A phenylalanine on a β-strand, with tyrosines close by, gives this site its aromatic character. The target is large ribosomal subunit protein uL18 from Desulforamulus reducens, or possibly one domain of it, and the binder is an antibody Fv.

Target sequence: MLTKPDRKAIRAKRRRRVRNKILGTAARPRLNVFRSLNNMYAQLIDDETGVTVVAASTLSPELKETFKNGGNVEAAKAVGDLVGKLALEKGIKEVVFDRAGYLYHGRVKALAEAAREAGLDF

Starting binder: VH: EVQLLESGGGLVQPGGSLRLSCAASGFTEAYLGDSWVRQAPGKGLEWVSTILENFGATYDAESVKGRFTISRDNSKNTLYLQMNSLRAEDTAVYYCAKIPPGPGIGSSFAALDPWGQGTLVTVSS VL: QSALTQPRSVSGSPGQSVTISCTGTRSLADPENFVSWYQQHPGKAPKVIIYDNSKRPSGVPDRFSGSKSGNTASLTISGLQAEDEADYYCSAQEGEKILFGGGTKVTVL

Predicted structure:
Amino acid sequence: MLTKPDRKAIRAKRRRRVRNKILGTAARPRLNVFRSLNNMYAQLIDDETGVTVVAASTLSPELKETFKNGGNVEAAKAVGDLVGKLALEKGIKEVVFDRAGYLYHGRVKALAEAAREAGLDF
Amino acid sequence: EVQLLESGGGLVQPGGSLRLSCAASGFTEAYLGDSWVRQAPGKGLEWVSTILENFGATYDAESVKGRFTISRDNSKNTLYLQMNSLRAEDTAVYYCAKIPPGPGIGSSFAALDPWGQGTLVTVSS
Amino acid sequence: QSALTQPRSVSGSPGQSVTISCTGTRSLADPENFVSWYQQHPGKAPKVIIYDNSKRPSGVPDRFSGSKSGNTASLTISGLQAEDEADYYCSAQEGEKILFGGGTKVTVL
């Protein structure tokens, strides 16, 4: 169920934000990626409940000592590996990848490929 | 669909403190983070602070670092800004806003949507 | 503030086009440094009208268009209408900080 019965204003605002077709569920969460100049972030999102079920980033305790600057491909690979392993620990194997506004190359590609190598299916 | 409502603004003397709240209502989608943005009367927009709660990170503008603390209470779905050591130049309307996690708007911390309607903080003797 | 430079004001007649520039430092030229544009009517909260340099949220008319070349982003309003009279702000990241331009007042003559 993508939305509840709602008011017209809520429905209009929702359509403005969520016109794409990439939605996650508890069984098959949406792997969302986000990057900044110095860091890389990944979330697994259940869009039905609005919950982030797994989060990993270059700021995660597992990675922050290794990558003082997280704005590179090697750091993105490590985030992909970490988010994949954390997902599997929660019994999540299938995800829907969402590259958002990014092109599939560089850090985004590296993260996604590392997540697949860690065991995520997408 | 998510509506944000700021509260806690008011008149305060220099050196005083206030805590702003931003309550979210309606259908709540996942998000990357939350920000406070302020606007002095007749002036432009100025970023204040960002929290990425799921990542354990906060970032503050230099003008407020050490004086303001952003935080969330996830059980209440409420964002806070604790403002200490207030100065006249902190006088502004304070908006809360969300950083969406793609798809649509989410490739930048600077792509804020939605915004609350604002709460006025006046710092005056 | 000083990091993103916008003209103070622009004006045009109904039906015409206006363009607002937003010039940043060298970092704005990075293809992965996306620009957003906000419209703000008096007494209202800002509203995002362009994200990722050139994309429009659902519900924003296609007469609003954005682009970025080098360290300069541009917002163009074609077919100018009375309701387009508002303040417009560009915004971008610098590291984990959010920068806003100084704002541009659009006047419809």

All structures and binding changes here are computed predictions, not observations. Binder residues are marked VH or VL and numbered sequentially along each chain; unmarked residues belong to the target. Each mutant is compared with the template, the best design so far, and replaces it only by improving on it.

## VH Y31V

Problem: VH Tyr31, in CDR-H1, hydrogen-bonds to Gln43 through its backbone. Is Y31V expected to increase affinity?

Solution: Yes, an increase is expected, and this mutant becomes the template. Valine keeps the backbone bond, so the ring appears dispensable, although the contacts do not explain the gain.

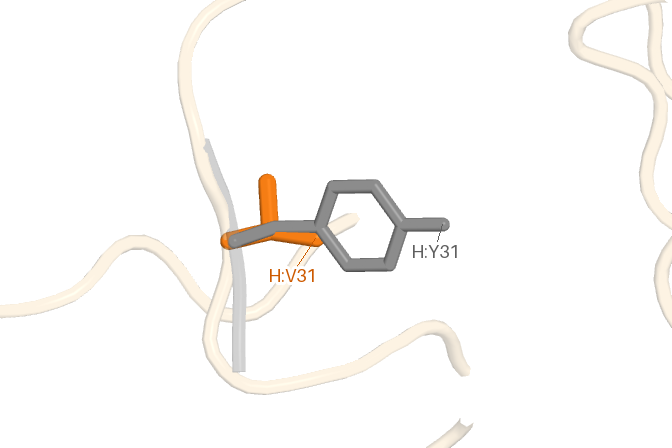
VH Y31V, with no target residue near enough to draw; close-ups show old side chains gray, new ones orange and target residues blue. Throughout, dashed lines are the polar contacts of just the one model drawn; some don't hold up in repeat predictions, and the text doesn't count them.

## VH L32F

Problem: VH Leu32, in CDR-H1, rests against Phe34. Determine whether predicted binding rises after L32F.

Solution: Yes, it rises, and the substitution is kept. The new ring touches both Phe34 and Tyr41, and VH Ile99 now meets Phe34 too. A larger aromatic side chain probably covers this nonpolar strand surface more fully.

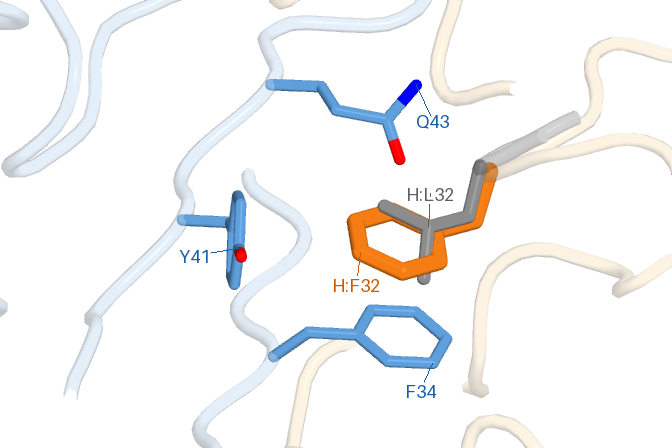
VH L32F beside Phe34, Tyr41 and Gln43.

## VH I99R

Problem: VH Ile99, in CDR-H3, lies against Phe34. True or false: I99R would boost predicted affinity.

Solution: False; it goes down. Arginine still reaches Phe34, but VH Phe109 loses Tyr41. A long, charged side chain likely disturbs the aromatic cluster.

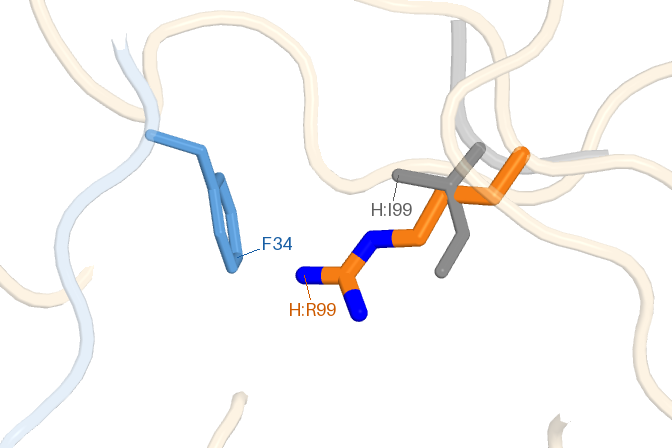
VH I99R beside Phe34.

## VL F34I

Problem: VL Phe34, in CDR-L1, contacts the loop residues Tyr102 and Leu103. True or false: F34I strengthens modelled binding.

Solution: False; it is essentially unchanged. Isoleucine makes no lasting target contact, suggesting that the ring's contacts contribute little. The template stays.

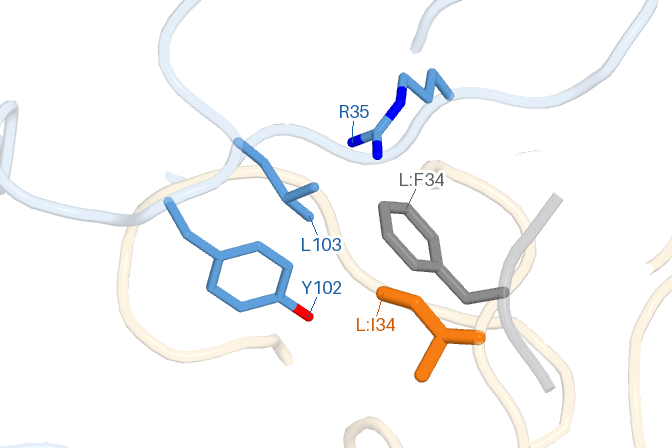
VL F34I near target Arg35, Tyr102 and Leu103.

## VH F32P

Problem: VH Phe32 sits against Phe34 and Tyr41. Is F32P expected to increase affinity?

Solution: No; a large decrease is expected. Proline touches only Phe34, and the binder repositions. VH Ala30 loses Gly50, VH Val31 its bond to Gln43, and VH Pro101 its contact with Ile45. Besides removing the aromatic ring, proline probably distorts CDR-H1 by constraining its backbone.

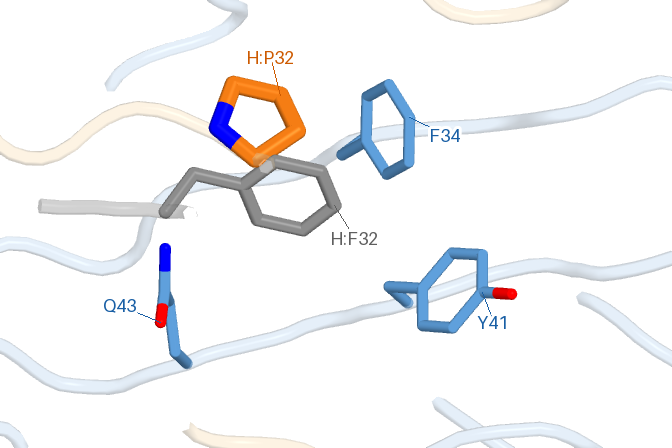
VH F32P with Phe34, Tyr41 and Gln43.

## VH G106D

Problem: VH Gly106, in CDR-H3, grazes Val33 and Phe34. Determine whether predicted binding rises after G106D.

Solution: No, it stays flat, and glycine remains. Aspartate only brushes Phe34 and Tyr102, apparently finding no partner for its charge.

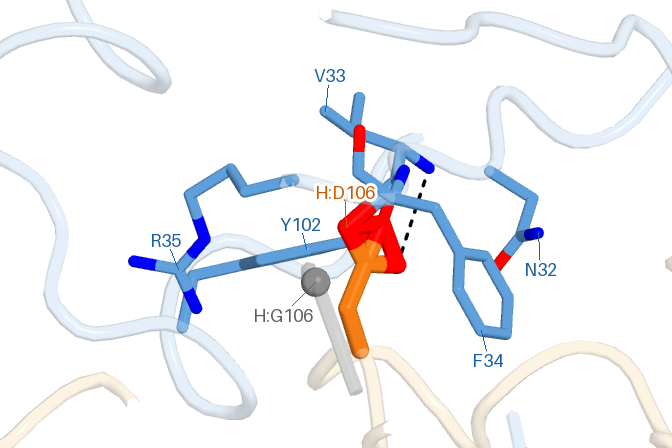
VH G106D near Asn32, Val33, Phe34, Arg35 and Tyr102.

## VL S58M

Problem: VL Ser58, in CDR-L2, is in faint contact with Arg17. True or false: S58M would boost predicted affinity.

Solution: False; it stays level, leaving the template as it is. Methionine forms no persistent contact, so this position seems peripheral.

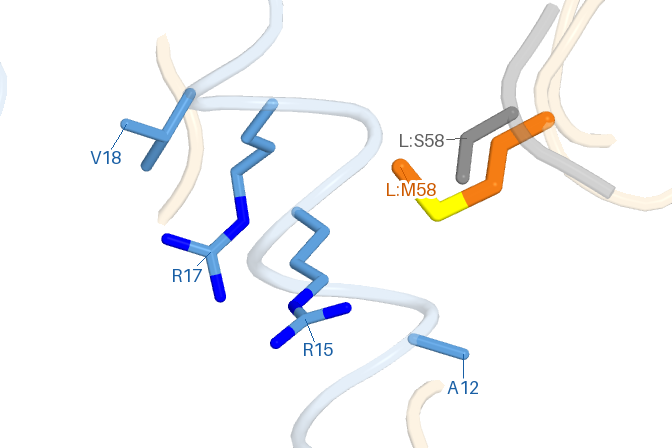
VL S58M near Ala12, Arg15, Arg17 and Val18.

## VH P103H

Problem: VH Pro103, in CDR-H3, skims Arg30 and Asp98. True or false: P103H strengthens modelled binding.

Solution: False; it is essentially unchanged, and proline stays. Histidine makes only glancing contact with Asn20, Lys21 and Asp98, probably too loose to matter.

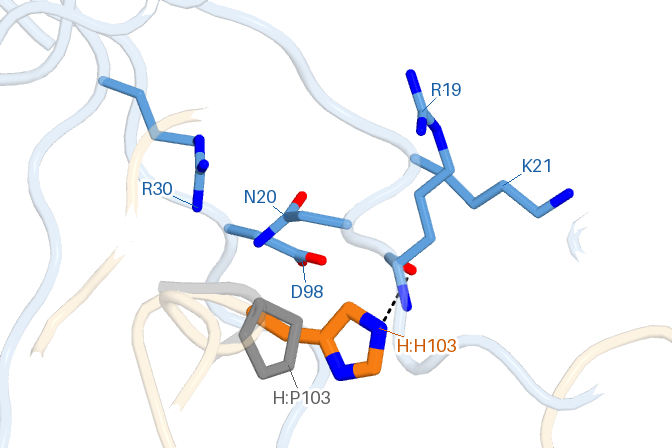
VH P103H among Arg19, Asn20, Lys21, Arg30 and Asp98.

## VH P100I

Problem: VH Pro100, in CDR-H3, lightly touches Phe34. Is P100I expected to increase affinity?

Solution: No; a large decrease is expected. Isoleucine and VL Tyr51 contact Val18, while the backbones of VL Val48 and VL Ser58 hydrogen-bond to Arg17. However, VH Ile99 loses Phe34 and VH Phe109 loses Tyr41. Proline may shape the loop for that aromatic packing, which the new contacts seem unable to replace.

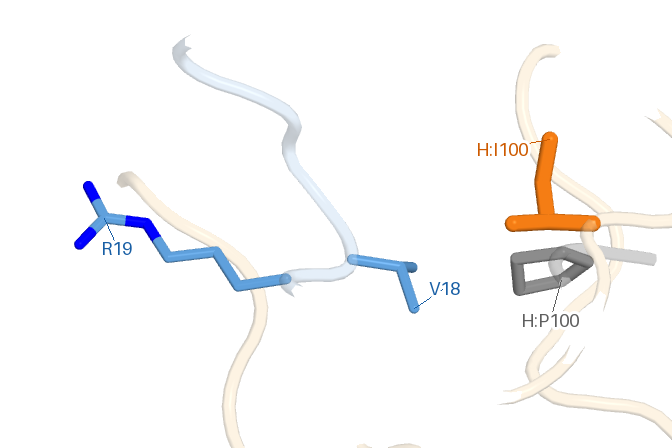
VH P100I beside Val18 and Arg19.

## VH P101T

Problem: VH Pro101, in CDR-H3, nestles against the strand residues Arg30, Asn32 and Ile45. Determine whether predicted binding rises after P101T.

Solution: Yes, it rises, making this mutant the template. Threonine hydrogen-bonds to Arg30 and Asn32 while still touching Ile45. The binder resettles, bringing VH Pro103 against Ile22, Leu23 and Arg30, though VH Asn54 loses a hydrogen bond to Thr52. Threonine's hydroxyl and methyl groups likely suit this mixed polar and nonpolar patch.

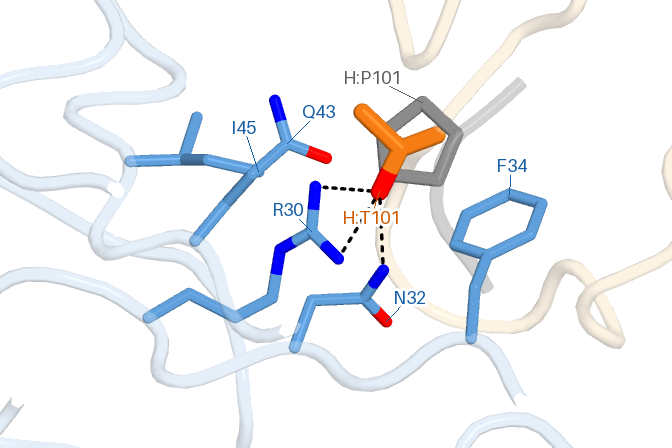
VH P101T with Arg30, Asn32, Phe34, Gln43 and Ile45.

## VH F109L

Problem: VH Phe109, in CDR-H3, contacts Phe34, Ser36 and Tyr41. True or false: F109L would boost predicted affinity.

Solution: False; it goes down. Leucine holds no stable target contact, and the binder moves. Hydrophobicity alone seems insufficient without the ring's reach and flat face.

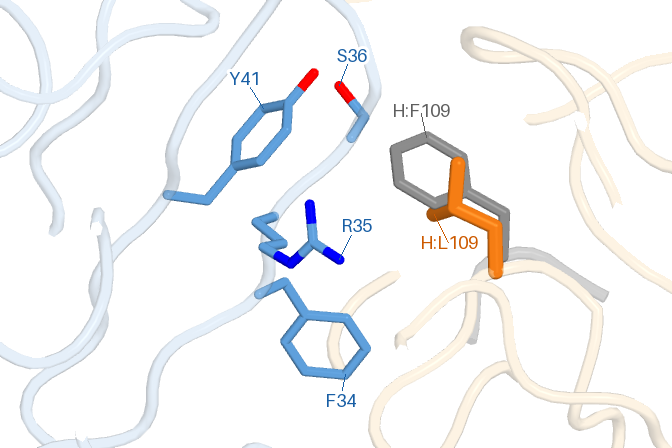
VH F109L near Phe34, Arg35, Ser36 and Tyr41.

## VH A30L

Problem: VH Ala30, in CDR-H1, fits against Ile45 and Gly50. True or false: A30L strengthens modelled binding.

Solution: False; it gets weaker. Leucine touches Asp47 and Gly50, and VH Phe27 gains Arg7, but the backbone hydrogen bonds from VH Thr28 to Gly50 and VH Val31 to Gln43 disappear. The extra bulk probably pushes CDR-H1 out of place.

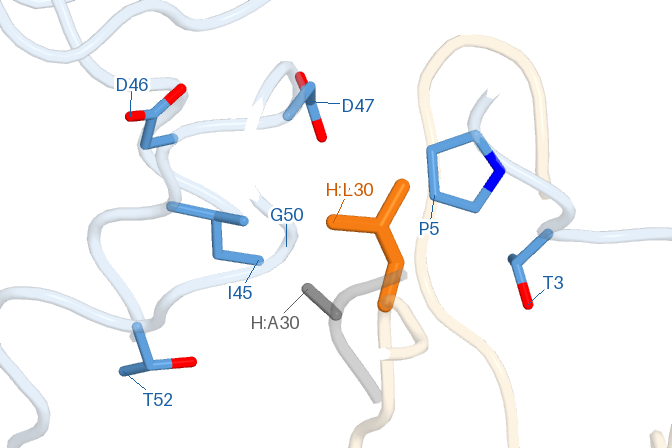
VH A30L near Ile45, Asp46, Asp47, Gly50 and Thr52.

## VH S107G

Problem: VH Ser107, in CDR-H3, touches Phe34 and Tyr102 and hydrogen-bonds to the Val33 backbone, while its own backbone bonds to Ala100 and Tyr102. Is S107G expected to increase affinity?

Solution: No; no change is expected, so serine stays. Glycine keeps only the bonds to Ala100 and Tyr102, and VH Pro103 loses Asp47. The main chain probably does the useful work here.

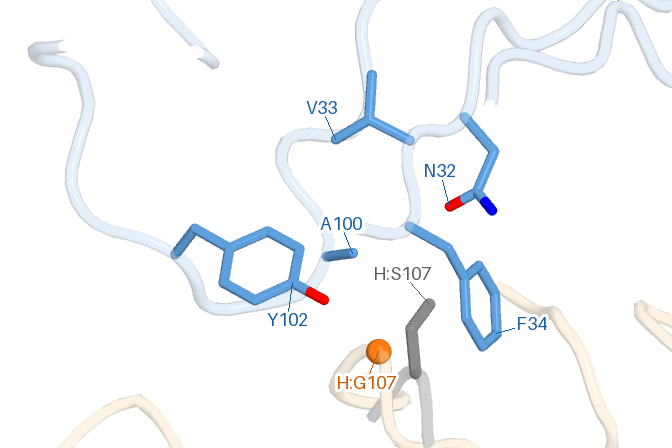
VH S107G with Asn32, Val33, Phe34, Ala100 and Tyr102.

## VH I105D

Problem: VH Ile105, in CDR-H3, just reaches Ala100. Determine whether predicted binding rises after I105D.

Solution: No, it stays flat, and the substitution is dropped. Aspartate grazes Ala100 and Gly101, the VH Gly104 backbone gains a hydrogen bond to Asp98, and VH Pro103 loses Asp47. These small changes may cancel out.

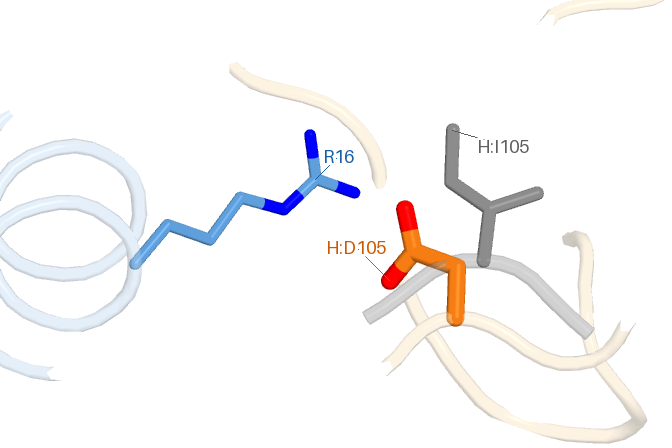
VH I105D near Arg16.

## What the target wants

The best design carries VH Y31V, L32F and P101T and is predicted to bind far better than the starting antibody.

Final binder: VH: EVQLLESGGGLVQPGGSLRLSCAASGFTEAVFGDSWVRQAPGKGLEWVSTILENFGATYDAESVKGRFTISRDNSKNTLYLQMNSLRAEDTAVYYCAKIPTGPGIGSSFAALDPWGQGTLVTVSS VL: QSALTQPRSVSGSPGQSVTISCTGTRSLADPENFVSWYQQHPGKAPKVIIYDNSKRPSGVPDRFSGSKSGNTASLTISGLQAEDEADYYCSAQEGEKILFGGGTKVTVL

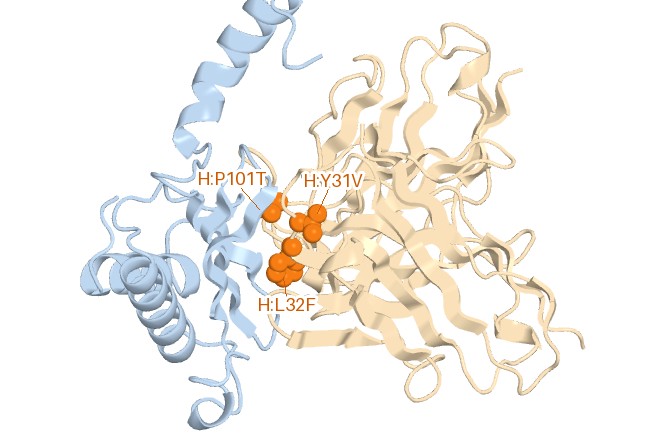
The final complex, with the target pale blue, the binder pale orange and the changed side chains as orange spheres.

The predictions favor covering Phe34 and Tyr41 with aromatic rings at VH Phe32 and VH Phe109, supported by nonpolar VH Ile99 and rigid VH Pro100. They favor a small hydrogen-bonding side chain, VH Thr101, at Arg30 and Asn32. In CDR-H1, compact VH Ala30 and VH Val31 accompany backbone bonds to Gly50 and Gln43.

Other contacts are extensive but untested by substitution: VH Phe55 lies across the strands around Tyr41 and Ala56, and VL Asp30 and VL Glu32 form salt bridges with Arg35. The substitutions tried at VH positions 103, 105, 106 and 107 and VL positions 34 and 58 make little predicted difference.

The predictions argue against bulk at VH 30, proline at VH 32, arginine at VH 99, a smaller aliphatic residue at VH 109, and trading the aromatic cluster for contacts around Arg17 and Val18.